Designing an antibody Fv against a ferric uptake regulator family protein

The target is a ferric uptake regulator family protein from an unclassified Paenibacillus.

Target sequence: MKRLPVSVLEDPAVRPPGFQEALRLLERKGIALTAARYDLLQCIYSSDASVSVEELVDILSGSHRMLGATMVYSYLRVFKRLGLVRELDARFSARRYEAVRTLAV

Starting Fv, with VH and VL each numbered sequentially: VH: EVQLQQSGAELVRPGASVKLSCTASGFSILDHSNHWVKQRPEQGLEWIGRIIPESDKTRYAPKFQDKATITADTSSNTAYLQLSSLTSEDTAVYYCTRGAPGLHYRFEYWGQGTTLTVSS VL: DIQMTQTTSSLSASLGDRVTISCRASQDIDDDLNWYQQKPDGTVKLLIYYAKIVHSGVPSRFSGSGSGTDYSLTISNLEQEDIATYFCQQMFSRRTTFGGGTKLEIK

Backbone model:
């Protein structure tokens, strides 16, 4: 099982590219910025690599004890529809997700 | 259950060094940053610095650059704060905290604190 | 480093009151501000992050507001368990800093 890559920790105070713009898009679309939505999006945007739903649940379990895979999928569906994350097909493995950072371009 | 267990109170003389410990349970320190915070009764909270145990990289606040050394032992799941050349200004409670991946300076879990008294 | 100022060091209120605690940053911190509660026994817990997001398990009577350099924590319907010192924290820079704290006492 793969944890969130340590490379995102090297400059922990630096805002991930595209993250603030993604938060503003949620607000413009009238989507409440809850703890679960904020934390999930930050984990994805702070990663240099794609992440699976299982990895996201594991990372967030300490802060969100009731956040399970079904709920994570439902949040990701909204983020994908808004163009904030993209889903990557992986042969014979769980789907993976990564940040869409082209919002700044 | 995520916990940070800190070592017991210390009474030391000026000029000595001390090494405080913070042992994690319910998670691996390899997956998180570990932070230390100083609290003097009249001065509130001061961030000392942090380590990223997987890469062994550290960062310190300027005040603590020549005072503090933060290390980690991943085999014992323990982080350490060493304070050198102790003076009465180092008398304080010292907390360890955990930064979450991608949530680095959001301190959701704190140790119970270790009281350090520097007395002649 | 970014200086965080809580000009009110101590404050008294009655049970059931609405209390507001202020925090000012020495520069714009783009809502990267957290609030912590420290109980008299030394126990510290996160209340609010990103200026206004209420942390999991924190009572809804706690709320955060503000932007730019000026931020506030509001406690509605003050309860006995809210006796504590409240600290703001900026996490905008690589060297996080805290405010000096506001001690809340209940009459």

Every structure and outcome here is a computed prediction, and none has been measured in the laboratory.

Mutant 1. The substitutions are VH Ile52→Tyr/VH Tyr105→Asp. In the starting design, Ile52 grazes target Leu9 and Glu10, while Tyr105 has no lasting contact. This mutant is predicted to be a far poorer binder, so the start remains the working design. No reliable bound structure emerges. The larger ring at VH 52 may crowd the target loop, or the new charge at VH 105 may be poorly accommodated, but the two effects cannot be separated.

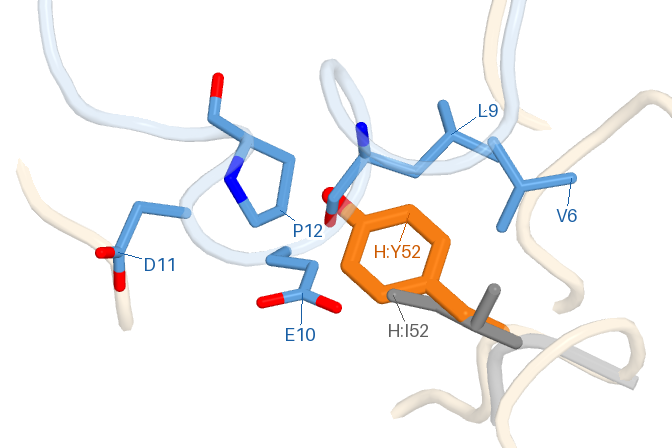
VH Ile52→Tyr overlaid on the earlier pose near target Leu9 and Glu10, with the old side chain gray, the new one orange and target residues blue. Dashes in these pictures mark polar contacts in a single prediction; only those that persist from model to model count as bonds in the text.

Mutant 2. Next comes VH Tyr105→Leu/VL Asp32→Asn. Tyr105 has no regular partner, and Asp32 forms a salt bridge with target Arg15. As modeled, the pair appears to enhance binding, and it becomes the working design. Leu105 packs against target Val14, while Asn32 only brushes target Arg15 and Gln20. VL Asp30 trades its own bridge to Arg15 for contacts with Gln20, and the VH Gly102 backbone gains a hydrogen bond to target Ser46. The new nonpolar packing and hydrogen bonds plausibly outweigh the lost charge pairs, though neither substitution can be credited alone.

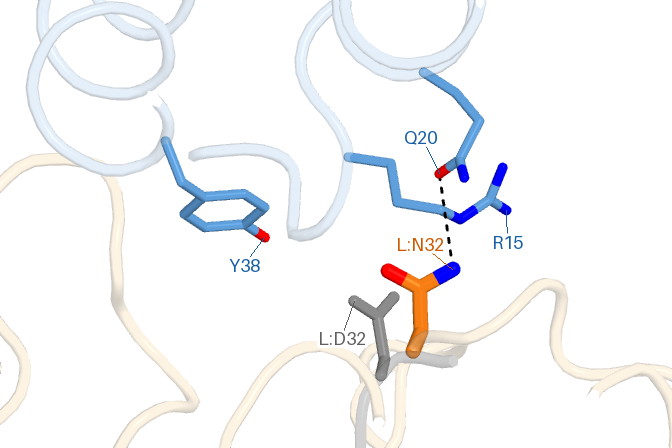
VL Asp32→Asn with target Arg15, Gln20 and Tyr38.

Mutant 3. In VH Pro101→Met/VL Tyr49→Arg, the original proline rests on target Ile59. The tyrosine, a framework residue, lies against target Tyr38 and hydrogen-bonds to target Asp39. Adding these substitutions is expected to make binding much weaker, and they are dropped. The complex cannot be placed with confidence. Possibly CDR-H3 needs the rigidity of proline, or a flexible, charged arginine cannot replace an aromatic ring against the target helix.

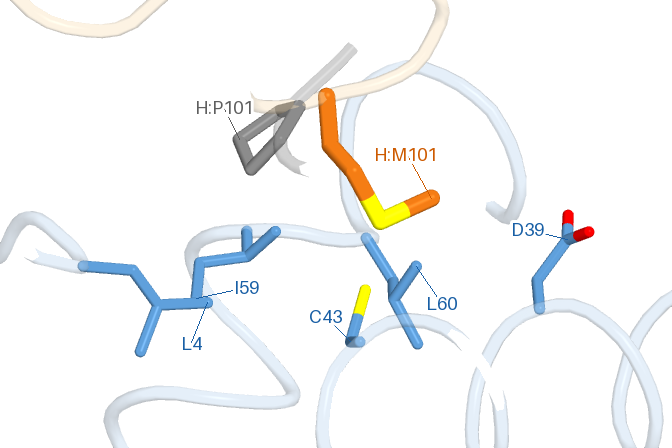
VH Pro101→Met overlaid on the earlier pose near target Cys43, Ile59 and Leu60.

Mutant 4. Consider VH Leu30→Val/VH Leu105→Phe. Leu30 just reaches target Arg3, and Leu105 sits against target Val14. Predicted binding is about on par with the working design, which stays as it is. Val30 has no persistent contact, and Phe105 only skims Val14. The larger ring seems to offer no advantage over leucine, and VH 30 is probably too peripheral to matter much.

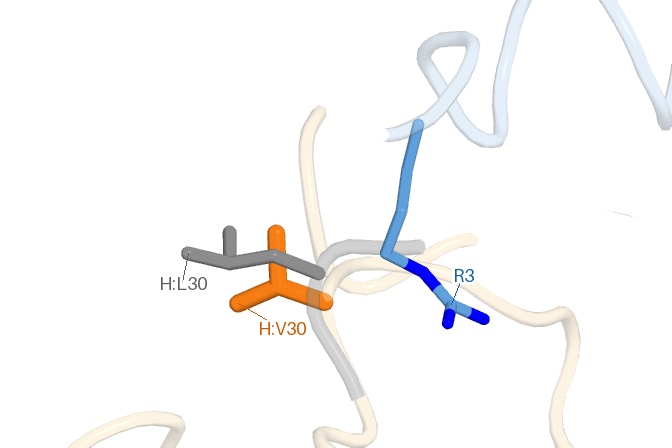
VH Leu30→Val with target Arg3.

Mutant 5. The pair here is VH Asp31→Asn/VH Gly102→Ser. Asp31 packs and forms a salt bridge with target Arg3, and the Gly102 backbone hydrogen-bonds to target Ser46. Modeled binding appears essentially unaffected, and neither substitution is kept. Asn31 now lies against target Leu4, and Ser102 against target Cys43. Either the new packing offsets the lost polar contacts, or those contacts contribute little, as is common for exposed salt bridges.

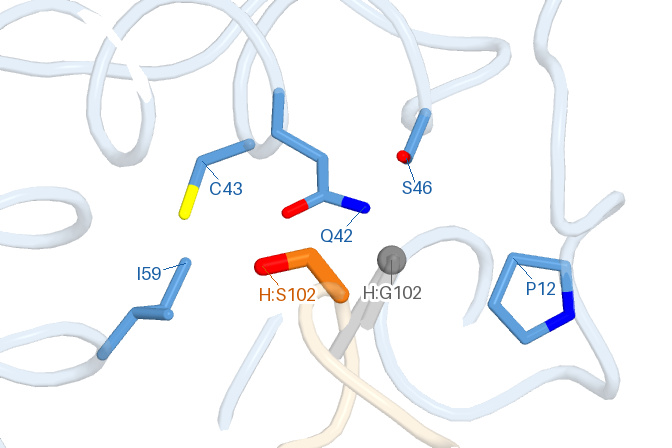
VH Gly102→Ser with target Gln42, Cys43 and Ser46.

Mutant 6. Now take VH Glu108→Asp/VL Arg94→Ala. Glu108 hydrogen-bonds to target Ser63, while Arg94 pairs with target Asp11 and leans on target Val14. These substitutions are predicted to make binding tighter, and both join the working design. The shorter side chains retain only glancing contact with those partners. Elsewhere, VH His104 leaves target Pro12 to pack against target Tyr38 and Gln42, with a hydrogen bond to Tyr38. VH Gly102 loses its bond to target Ser46, and VH Leu103 comes off Gln42. Trimming the side chains may let CDR-H3 settle more comfortably, since their own contacts do not explain the gain.

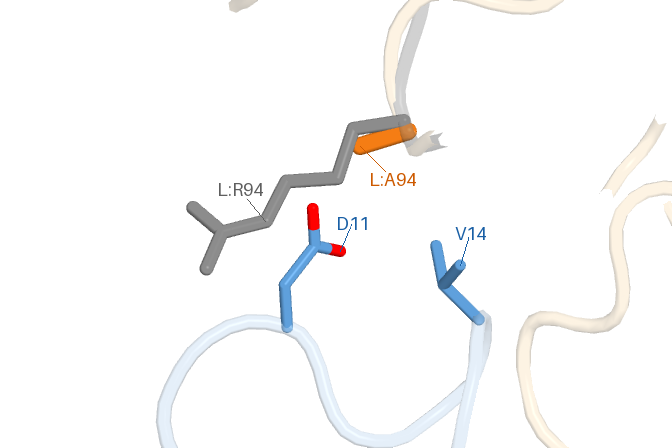
VL Arg94→Ala with target Asp11 and Val14.

Mutant 7. VH Leu103→Tyr/VH His104→Ser changes neighbors in CDR-H3. Leu103 contacts target Ala13, and His104 engages target Tyr38 and Gln42. The mutant is predicted to bind about as well as the working design and is not adopted. Tyr103 lies against target Val6 and Pro12, while Ser104 makes only faint contact. VH Pro101 moves from target Ile59 to Gln42 and Cys43, and VH Arg106 replaces VH Gly102 in hydrogen-bonding to Gln42. The loop seems to have more than one comparable way of meeting this surface.

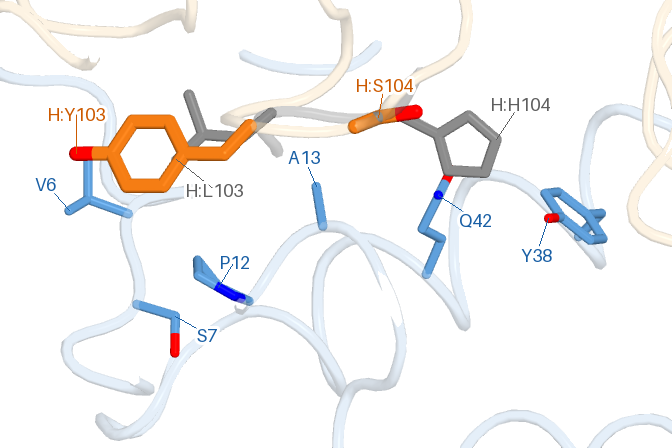
VH Leu103→Tyr/VH His104→Ser with target Val6, Pro12, Ala13, Tyr38 and Gln42.

Mutant 8. The substitutions are VH Arg59→Val/VL Ile53→Arg. Arg59 forms a salt bridge with target Asp11, and Ile53 nestles among target Leu33, Ala35 and Tyr38. In the model the pair appears to impair binding severely, and it is discarded. There is no dependable bound structure to inspect. Placing a charge on a hydrophobic patch is a plausible cause, but so is removing a partner of Asp11.

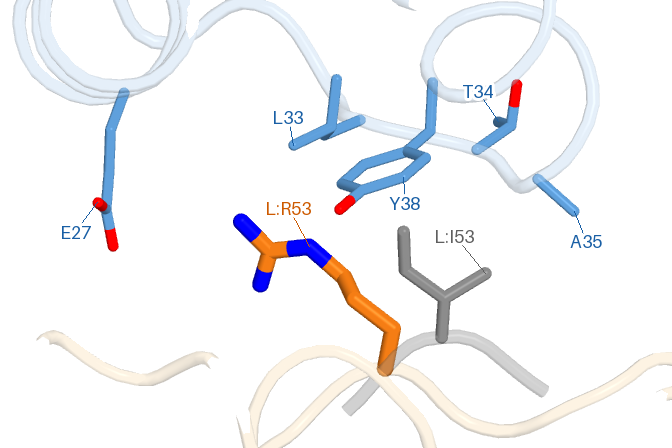
VL Ile53→Arg with target Leu33, Ala35 and Tyr38.

Mutant 9. In VH Leu30→Val/VL Ser93→Ala, the original leucine has no stable contact and the serine lightly touches target Val14. Adding the pair is expected to make binding little different, so the working design stands. Neither new residue holds a contact with the target, which suggests that small, conservative changes at these edge positions are tolerated.

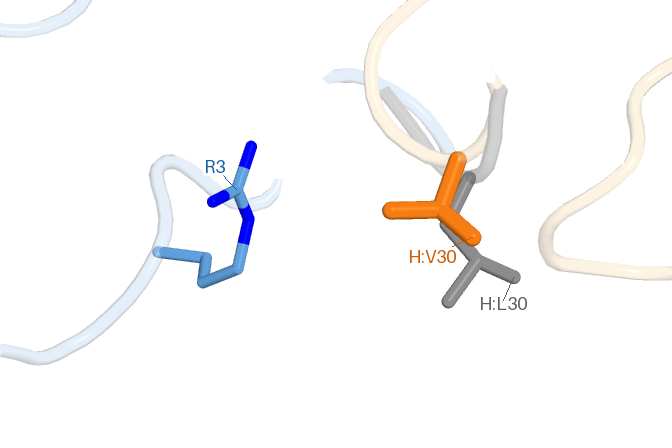
VH Leu30→Val shown with target Arg3.

Mutant 10. Next is VH Pro101→Leu/VH Leu105→Pro. Pro101 rests on target Ile59, and Leu105 on target Val14. The prediction is a far poorer binder than the working design, which is retained. No trustworthy binding arrangement is found. Because proline restricts the backbone, removing one and inserting another could reshape CDR-H3. Both mutants so far that replace Pro101 fare badly, although each carries a second substitution that could be responsible.

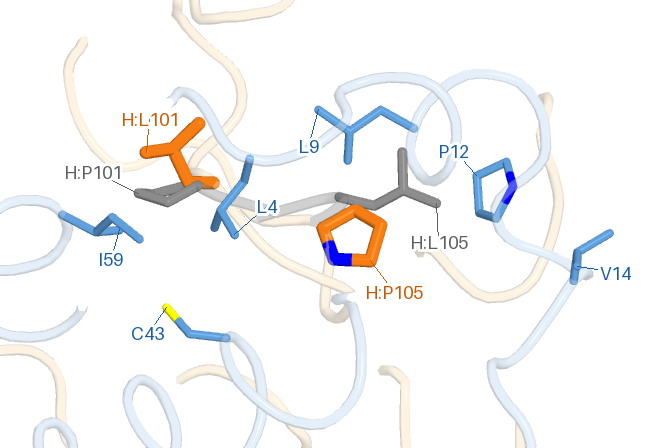
VH Pro101→Leu/VH Leu105→Pro with target Pro12, Val14, Cys43 and Ile59.

Mutant 11. VL Tyr49→Pro/VL Phe92→Trp replaces two aromatic residues. Tyr49 packs against target Ala35 and Tyr38 and hydrogen-bonds to target Asp39. Phe92 lies along target Arg15 and bonds to it through the backbone. Modeled binding appears greatly impaired, and the pair is set aside. The bound geometry is uncertain. Proline lacks the aromatic ring and hydroxyl of tyrosine and may distort the framework strand, while tryptophan might be too bulky beside Arg15.

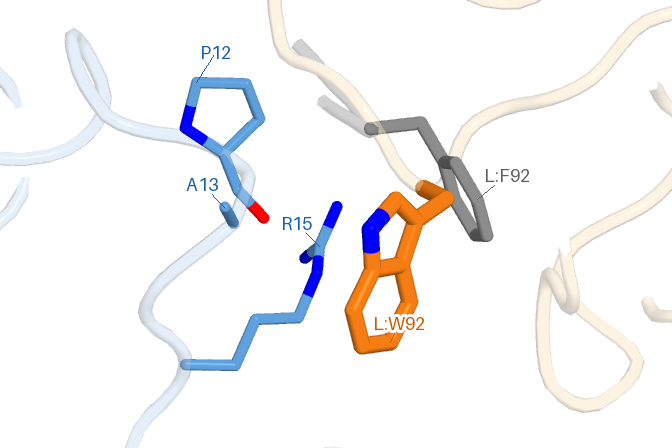
VL Phe92→Trp with target Pro12, Ala13 and Arg15.

Mutant 12. Consider VH Glu54→Gln/VL Asp30→His. Glu54 grazes target Val6. Asp30 packs and hydrogen-bonds with target Gln20 and forms a salt bridge with target Arg24. These substitutions are predicted to make binding weaker and are not carried forward. Gln54 has no lasting contact, and His30 keeps only the backbone bond to Gln20. VL Tyr50 also stops packing against Gln20, and VH His104 loses target Tyr38, though VH Leu103 regains target Gln42. The likeliest cost is the loss of a small carboxylate suited to both Gln20 and Arg24, a helical turn apart.

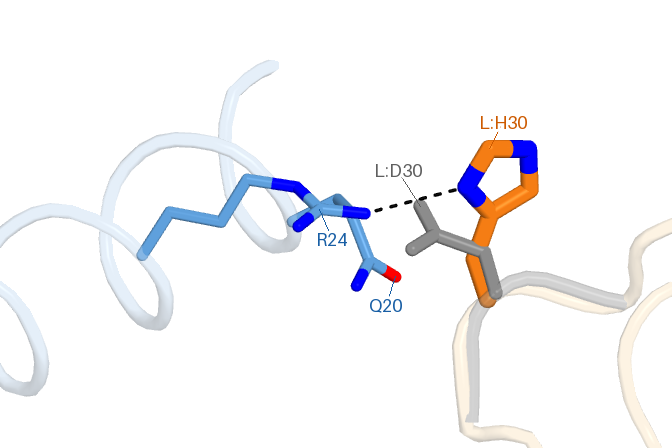
VL Asp30→His with target Gln20 and Arg24.

Mutant 13. The pair is VH Leu30→Thr/VH His104→Ser. Leu30 has no regular partner, while His104 hydrogen-bonds to target Tyr38 and packs against it and Gln42. Computed binding is roughly level with the working design, which is unchanged. Thr30 stays out of steady contact, and Ser104 just reaches Gln42. VH Arg106 again takes over the Gln42 hydrogen bond from VH Gly102, and VL Ser56 bonds to the backbone of target Ser63. As in mutant 7, the histidine seems replaceable, perhaps because other residues compensate.

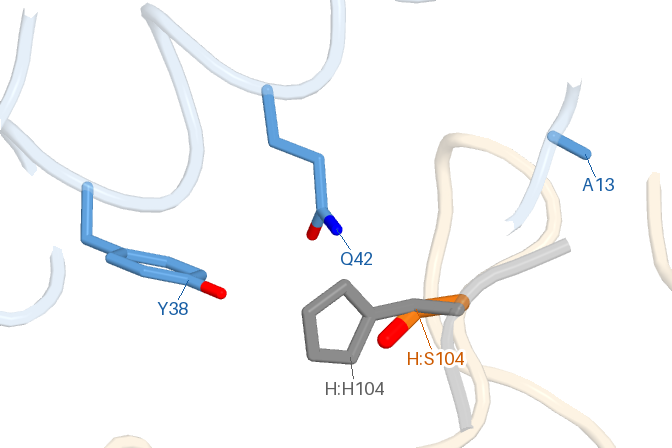
VH His104→Ser with target Ala13, Tyr38 and Gln42.

Mutant 14. In VH Asp31→Glu/VL Ser93→Pro, the original residues brush target Arg3 and Val14, respectively. As modeled, the pair appears to impair binding, and it is not kept. Glu31 has no stable contact, Pro93 presses against target Arg15, and the Fv shifts on the target. The VL Asp30 backbone gains a bond to target Arg24, but VH Leu105 no longer packs against Val14, nor VL Phe92 against Arg15. Since alanine at VL 93 is tolerated in mutant 9, the backbone constraint of proline is a likelier cause than loss of the serine hydroxyl.

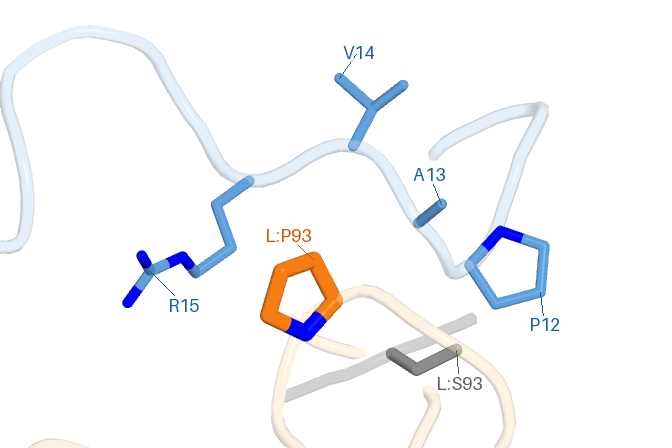
VL Ser93→Pro with target Val14 and Arg15.

Mutant 15. Now take VH Leu103→Ser/VL Tyr50→Asn. Leu103 contacts target Ala13. Tyr50 packs among target Gln20, Leu23, Leu33 and Tyr38 and hydrogen-bonds to Gln20. Adding the pair is expected to make binding much weaker, so the working design stands. Asn50 packs and hydrogen-bonds only with Tyr38, and Ser103 skims target Val8 and Gln42. The Fv moves, exchanging hydrogen bonds elsewhere and breaking the salt bridge from VH Arg50 to target Asp11. A small amide probably cannot cover the nonpolar surface that the ring spans, although lost bulk at VH 103 may also contribute.

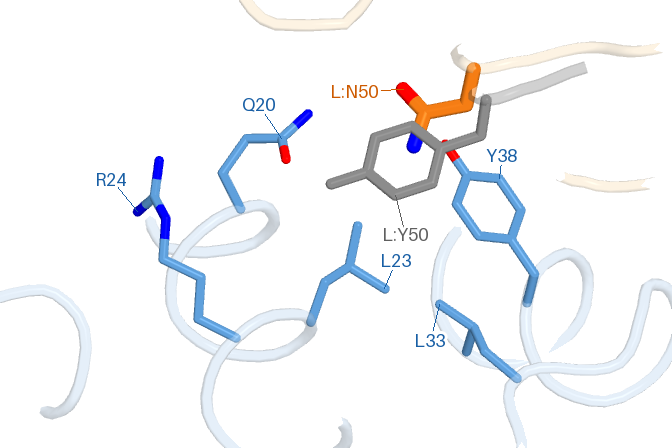
VL Tyr50→Asn with target Gln20, Leu23, Leu33 and Tyr38.

The best design overall is mutant 6, which carries VH Tyr105→Leu/VH Glu108→Asp/VL Asp32→Asn/VL Arg94→Ala relative to the start. It is predicted to bind far better than the starting Fv, and its interface is modeled with confidence.

Final Fv: VH: EVQLQQSGAELVRPGASVKLSCTASGFSILDHSNHWVKQRPEQGLEWIGRIIPESDKTRYAPKFQDKATITADTSSNTAYLQLSSLTSEDTAVYYCTRGAPGLHLRFDYWGQGTTLTVSS VL: DIQMTQTTSSLSASLGDRVTISCRASQDIDDNLNWYQQKPDGTVKLLIYYAKIVHSGVPSRFSGSGSGTDYSLTISNLEQEDIATYFCQQMFSARTTFGGGTKLEIK

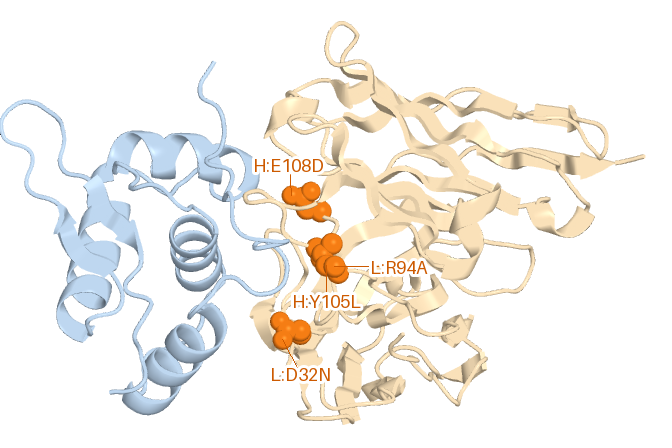
The whole final complex, with the target pale blue, the binder pale orange and the side chains that differ from the start as orange spheres.

For this target, the predictions favor aromatic and aliphatic side chains over the patch formed by its Leu23, Leu33, Ala35 and Tyr38. VL Tyr49, Tyr50 and Ile53 supply them, and the tyrosines add hydrogen bonds to target Asp39 and Gln20. Nonpolar packing continues with VH Pro101 on target Ile59, VH Leu105 on target Val14 and VL Phe92 on target Arg15.

Around this packing, the favored design places a small acid, VL Asp30, at target Gln20 and Arg24, with neutral VL Asn32 also bonding to Gln20. Basic side chains meet the target's acids: VH Arg50 and Arg59 at Asp11, and VH Arg106 at Asp39. Not every salt bridge needs preserving, since both improvements give up at least one. Short side chains at VL 94 and VH 108 are favored together, while VH 30 and VH 104 tolerate the replacements tried.

The predictions argue against arginine on the hydrophobic patch, removing the rings at VL 49 or VL 50, losing the acid at VL 30, replacing VH Pro101, and introducing proline at VL 49, VL 93 or VH 105. Because every mutant changes two residues, each of these single-position preferences remains an inference.